Q: The target is a BRCT domain-containing protein from a Gammaproteobacteria bacterium: MWEDKIDQLRIAGATYCLTGDFVSGDRDAVDMMLRCLGATTSTSVNRSVDYLVIGTLASHDWLYTSHGRKIEKALHLKREGSPIAVITERTLLKHTRQLTNPV

The starting nanobody, numbered sequentially along its chain, is: QVQLAESGGGLVQPGGSLRLSCSASGGTDSIIVMGWYRQAPGKQRELVASIVMGGEVRTNYADSVKGRFTISRDNVEKRVYLEMNNLKPEDTAVYYCNAFSEEGNYWGQGTQVTVSS

Computed backbone of the complex, before any changes:
């Protein structure tokens, strides 16, 4: 699964959009976790979105669903110069773990 | 697997107070956020309060409980508490402890809170 390579994930003050099915919880649970960490969430991909998060349970069929349309829109915005980053559920959780357990 | 044990529910008069407690056991090092949801009969389950487990304290509250409810944590014992003050009949519901972790989203069995004169 492709994703943007990031060194640091900004959560507080950033805007997130979620797509696909998540292993760690349903999309509403991930949404709540992000908002607890200080993020804003968006139901659509637009220029205000800093991160699009793809759920782990995405399949090859997501190219033909509304989830695939969000990914294509994010890629379009990147080509237009948007700093939007596309990341996976795993990447999101790894970085949130680092914030709650910084060791 | 995270396991959650709730306590502290009960019957209380309007204007009264209750303190809910939830302890987590099992893979607790992977827990990111804990909190409380509630569900009244015939209604959808709704967020009440949540708190980040570890690092800087961050909380989130439903508008309907702001100023009346306070969530807190004990990171050493992996517990969260909900102090419920100035309780109203509309707070009557089953309250569920929730833990969001890297491995899954876990729920307690629920504890009944009834606010009635």
């Amino acid at each position: 699964m492709w994703e943007d390579k990031i060194d640091q994930l900004r959560i507080a003050g950033a805007t997130y959009c979620l797509t696909g099915d998540f292993v760690s919880g349903d999309r509403d649970a991930v949404d709540m976790m992000l908002r607890c960490l200080g993020a804003t969430t968006s139901t659509s991909v637009n220029r205000s979105v800093d991160y699009l998060v793809i759920g782990t349970l995405a399949s090859h069929d997501w190219l033909y669903t509304s989830h695939g349309r969000k990914i294509e829109k994010a890629l379009h915005l990147k080509r237009e110069g948007s700093p939007i980053a596309v990341i996976t559920e795993r990447t999101l959780l790894k970085h949130t773990r680092q914030l709650t357990n910084p060791v | 697997q995270v396991q959650l044990a709730e306590s502290g529910g009960g019957l209380v008069q309007p204007g009264g107070s209750l303190r809910l407690s939830c302890s987590a056991s099992g893979g607790t090092d992977s827990i990111i956020v804990m909190g409380w949801y509630r569900q009244a009969p015939g209604k959808q389950r709704e967020l009440v309060a949540s708190i980040v487990m570890g690092g800087e304290v961050r909380t989130n509250y439903a508008d309907s409980v702001k100023g009346r409810f306070t969530i807190s944590r004990d990171n050493v014992e992996k517990r969260v508490y909900l102090e419920m003050n100035n309780l109203k009949p509309e707070d009557t519901a089953v309250y569920y402890c929730n833990a969001f972790s890297e491995e899954g989203n876990y729920w307690g069995q629920g504890t009944q809170v009834t606010v009635s004169s």

A: Every structure and binding outcome here is a computed prediction, not a measurement.

Q: What is the expected outcome of swapping the binder's I to L at position 32, G to F at 54 and R to Y at 58?

A: Probably diminished binding. In the starting design, I32 in CDR1 rests against target M33 and T96, while in CDR2, G54 grazes target T100 and R58 lies along target L37. The variant cannot be placed reliably, and no single swap can be blamed.

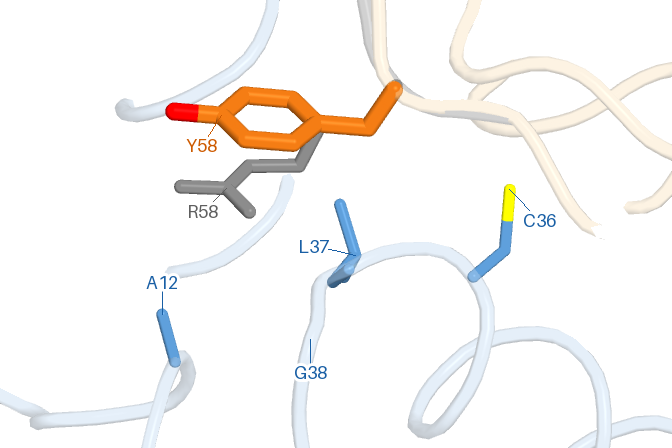
R58Y near target C36 and L37, overlaid on the earlier pose, with the old side chain gray, the new one orange and target residues blue. Dashes in these pictures mark polar contacts in a single prediction; only those that persist from model to model count as bonds in the text.

Q: Might G to L at position 55 be expected to bind more poorly?

A: Yes, poorer binding is expected. This CDR2 glycine only brushes target L99 and T100. Leucine adds bulk and restricts the backbone, but with no dependable pose the cause stays unclear.

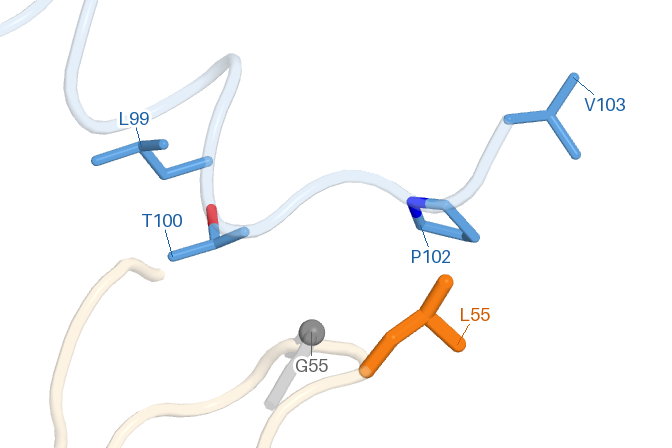
G55L beside target L99, T100, P102 and V103.

Q: Verdict on I to S at position 51?

A: Detrimental, by prediction, with no settled binding position. I51 hardly meets target C36, so its large hydrophobic side chain may matter more for supporting CDR2.

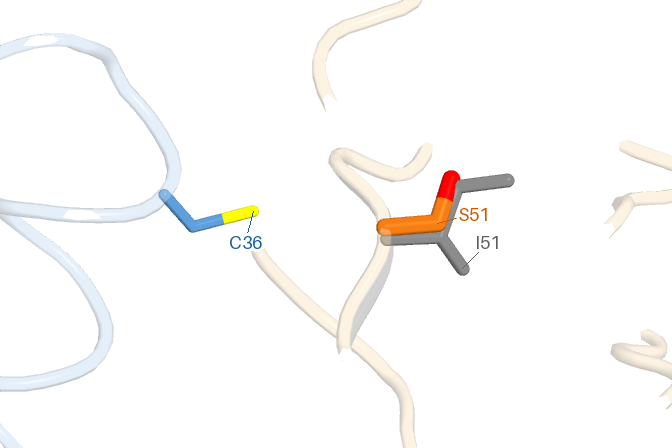
I51S near target C36.

Q: Does D to S at position 29, with G to L at 55, sacrifice binding strength?

A: Yes, predicted strength falls. D29 in CDR1 has no consistent contact to lose. As with leucine 55 alone, the complex is unresolved, and the starting design remains the running best.

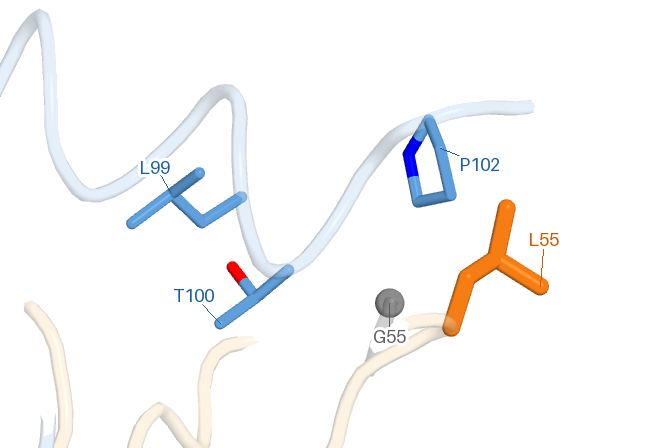
G55L near target L99, T100 and P102.

Q: Do G to L at position 55, F to L at 100 and E to Y at 103 leave the target bound more firmly?

A: Yes, far more firmly in the prediction, and this becomes the running best. Binder L55 makes a backbone-to-backbone hydrogen bond with target T100 and leans on target P102. In CDR3, L100 keeps phenylalanine's hydrophobic contacts with target A29, V30 and M33 but drops S24. Y103 has no steady partner, where glutamate skimmed target V23 and S24.

Elsewhere, binder I32 gains target L93 and R97, binder E102 gains target K94, and binder V33 loses target C36. Since leucine 55 alone fares worse, its contacts apparently depend on one or both CDR3 swaps.

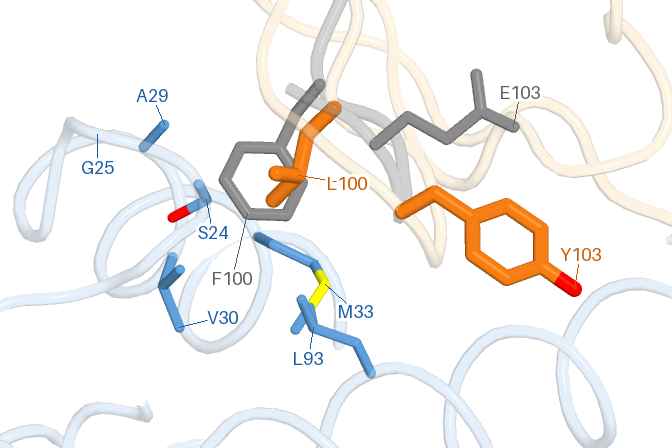
F100L and E103Y with target S24, A29, V30, M33 and L93.

Q: What is the expected outcome of R to Y at position 58 alone?

A: Probably much diminished binding, with no credible pose. Arginine's long, flexible chain lies against target L37, a fit that a rigid ring may be unable to copy.

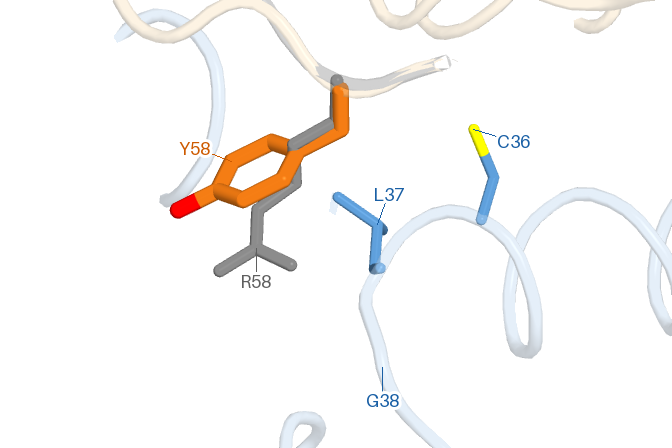
R58Y overlaid on the earlier pose, near target C36, L37 and G38.

Q: Might V to L at position 52, L to W at 55 and L to F at 100 bind more poorly?

A: Yes, much poorer binding is expected. V52 in CDR2 nestles against target C36, L37 and T100, and both leucines already have partners. All three swaps add bulk, so crowding is plausible, but the placement is too uncertain to show it.

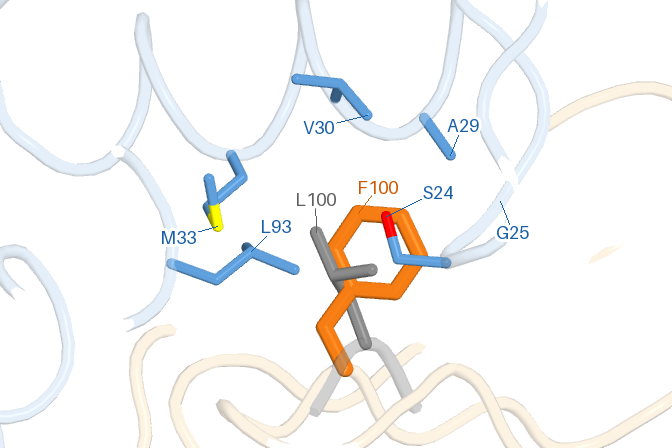
L100F among target S24, A29, V30, M33 and L93.

Q: Verdict on L to K at position 100?

A: Predicted to be strongly detrimental, and no convincing complex forms. Lysine brings a charge to the nonpolar patch of target A29, V30 and M33, where burying it is probably costly.

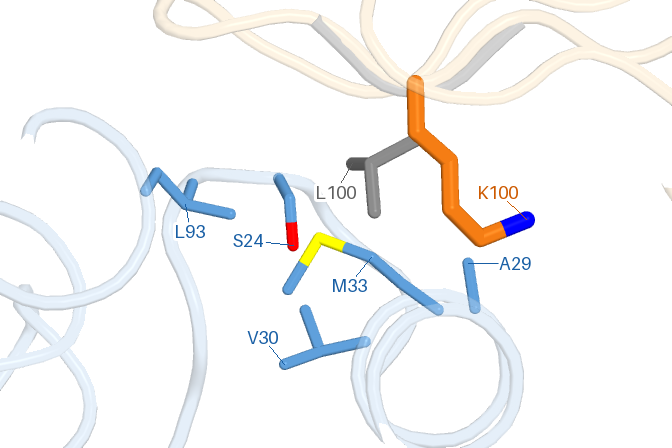
L100K overlaid on the earlier pose, facing target A29, V30 and M33.

Q: Does S to E at position 30, with V to M at 33, sacrifice strength?

A: No, predicted strength is about the same. Position 30 skims target R97 either way, and the longer methionine reaches target C36 as well as target M33. Binder E102 gains target L93 and binder Y103 hydrogen-bonds to target R90, but binder V52 loses target L37 and binder L100 loses target A29 and V30. Gains and losses seem to cancel, and neither swap is kept.

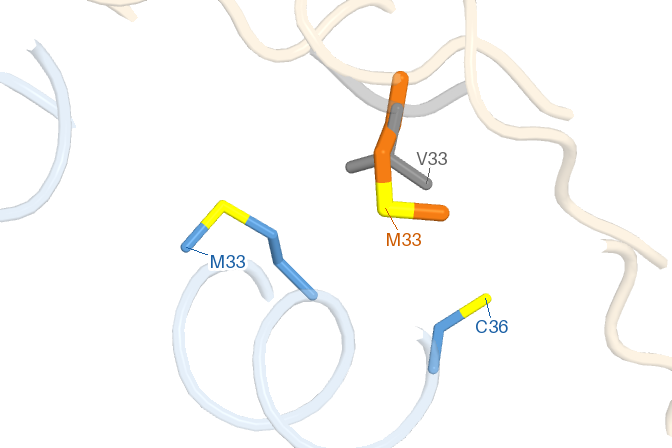
V33M beside target M33 and C36.

Q: Does I to Y at position 32 leave the target bound more firmly?

A: No, far less firmly, as modelled. I32 sits among target M33, L93, T96 and R97. The variant has no trustworthy pose, perhaps because a large ring with a polar tip fits that site badly.

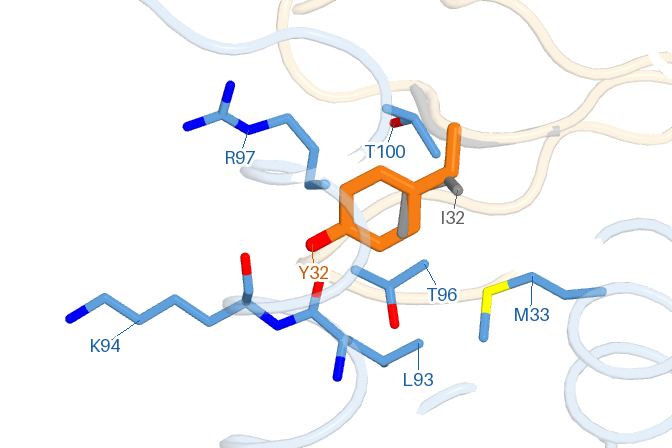
I32Y overlaid on the earlier pose, among target M33, L93, T96 and R97.

Q: What is the expected outcome of I to L at position 32?

A: Probably much diminished binding, again without a reliable placement. Leucine matches isoleucine in size and greasiness but branches farther from the backbone, which suggests that this site selects for shape.

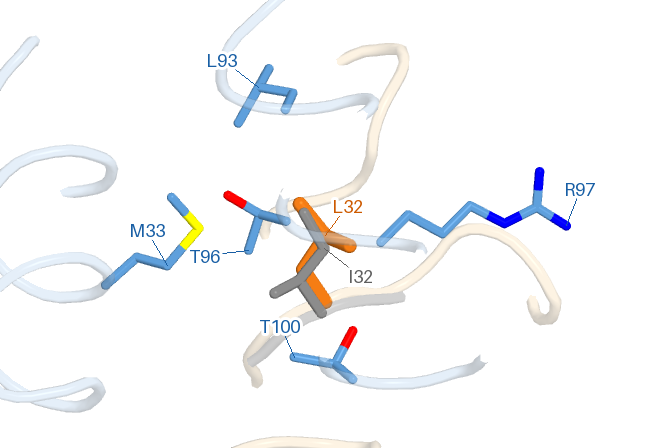
I32L with target M33, L93, T96 and R97.

Q: Might E to Q at position 102 bind more poorly?

A: Yes, poorer binding is expected. Glutamine still lies against target K94 and R97 but loses glutamate's salt bridge to R97. Binder D29 gains a backbone hydrogen bond with that arginine, apparently too little to replace the charge pairing.

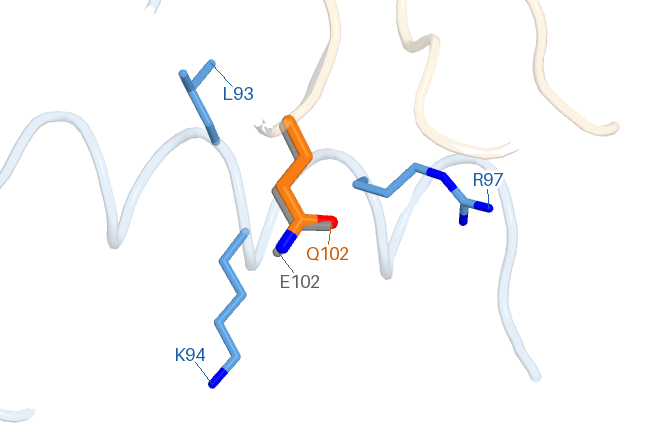
E102Q near target L93, K94 and R97.

Q: Verdict on I to F at position 32 with V to I at 52?

A: Strongly detrimental in the prediction, with the pose left undetermined. Both swaps enlarge residues already touching the target, including its M33 and L37 respectively. The result fits a shape preference at 32, though either swap could contribute.

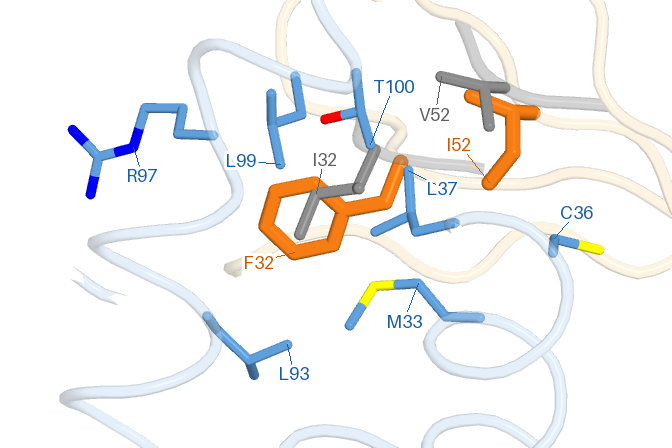
I32F and V52I with target M33, C36, L37, L93, R97 and T100.

Q: Does D to S at position 29, with S to N at 50, sacrifice strength?

A: No, predicted strength improves, and both swaps join the running best. In CDR2, serine 50 simply touches target M32, whereas asparagine's longer amide hydrogen-bonds to that residue's backbone and meets target C36. Position 29 stays marginal, near target R97 and N101, and binder L100 loses target A29. The hydrogen bond is a plausible cause, but N50 is not tested alone.

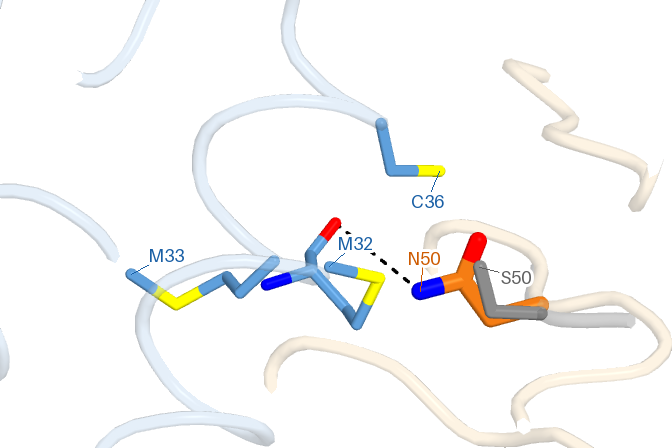
S50N beside target M32, M33 and C36.

Q: Do L to R at position 100 and S to D at 101 leave the target bound more firmly?

A: No, the prediction is far less firmly, with no clear pose. Binder L100 covers target V30 and M33, and S101 grazes target L93. Both swaps bring charges toward nonpolar residues, which may repeat the trouble with lysine.

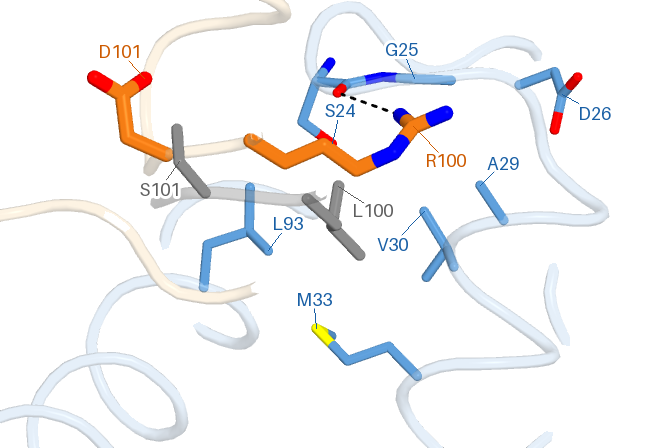
L100R and S101D near target V30, M33 and L93.

Q: What is the expected outcome of V to A at position 52?

A: Probably improved binding, making this the running best. Valine presses against target L37 and T100, whereas alanine only brushes target C36 and L37. Binder V33 regains target C36, so the smaller side chain may let its neighbors settle better.

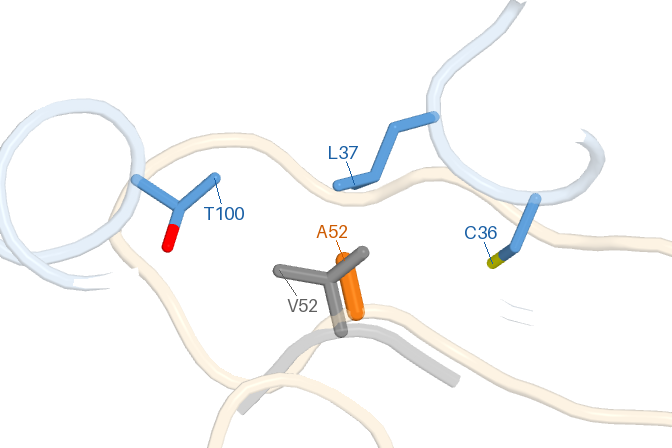
V52A near target C36, L37 and T100.

Q: Might L to F at position 55, with S to R at 101, bind more poorly?

A: Yes, much poorer binding is expected. Phenylalanine touches target V103, giving up leucine's backbone bond to target T100 and contact with P102. Position 101 moves from grazing target L93 to grazing S24, and binder L100 loses target V30. Binder S30, N60 and E102 gain target R97, R35 and L93 respectively, seemingly without compensating. The two swaps' effects cannot be separated.

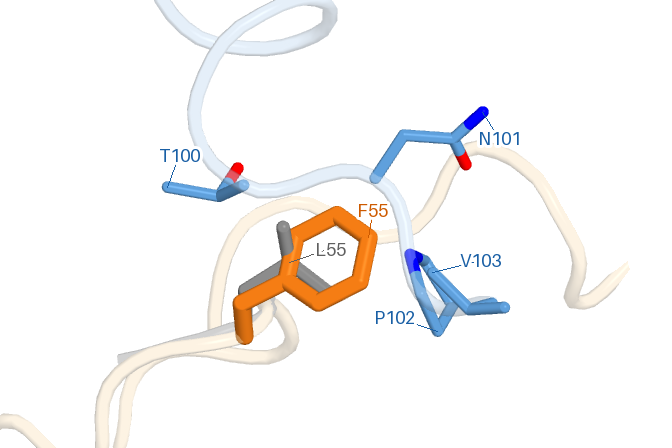
L55F beside target T100, N101, P102 and V103.

Q: Which design is best overall?

A: The alanine 52 variant, which also carries S29, N50, L55, L100 and Y103. It is predicted to bind far better than the start, with a confidently modelled interface: QVQLAESGGGLVQPGGSLRLSCSASGGTSSIIVMGWYRQAPGKQRELVANIAMGLEVRTNYADSVKGRFTISRDNVEKRVYLEMNNLKPEDTAVYYCNALSEYGNYWGQGTQVTVSS

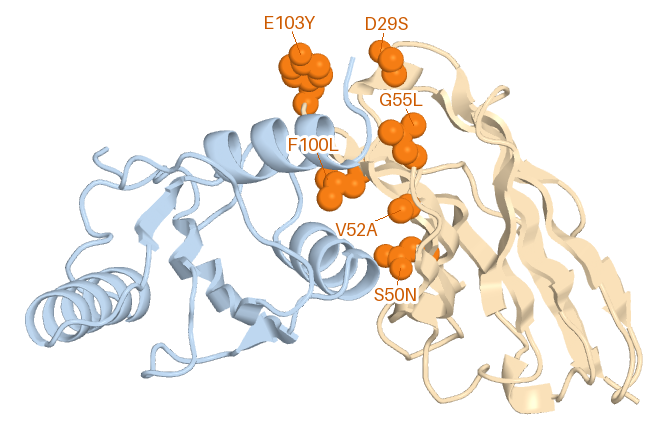
The final complex, with the target pale blue, the binder pale orange and side chains that differ from the start as orange spheres.

Q: What does this target want from a binder?

A: The predictions favor closely fitted hydrophobic contacts on its helices. Isoleucine at binder position 32 fits among target M33, L93, T96 and R97, and leucine at 100 covers target V30 and M33. Valine at 33 meets target M33 and C36, with methionine apparently tolerated. Framework L47 and N60, never varied, touch target M32 and C36 respectively.

They also favor glutamate at 102 to pair with target R97, arginine at 58 along target C36 and L37, and a small alanine at 52. Asparagine at 50 and leucine at 55 hydrogen-bond to the target backbone at M32 and T100, though each helps only as part of a combination.

The predictions argue against leucine or rings at 32, serine at 51, tyrosine at 58, positive charge at 100 and removing the charge at 102. Larger residues at 52, rings at 55 and charges at 101 also look unfavorable, but that evidence comes only from combined swaps.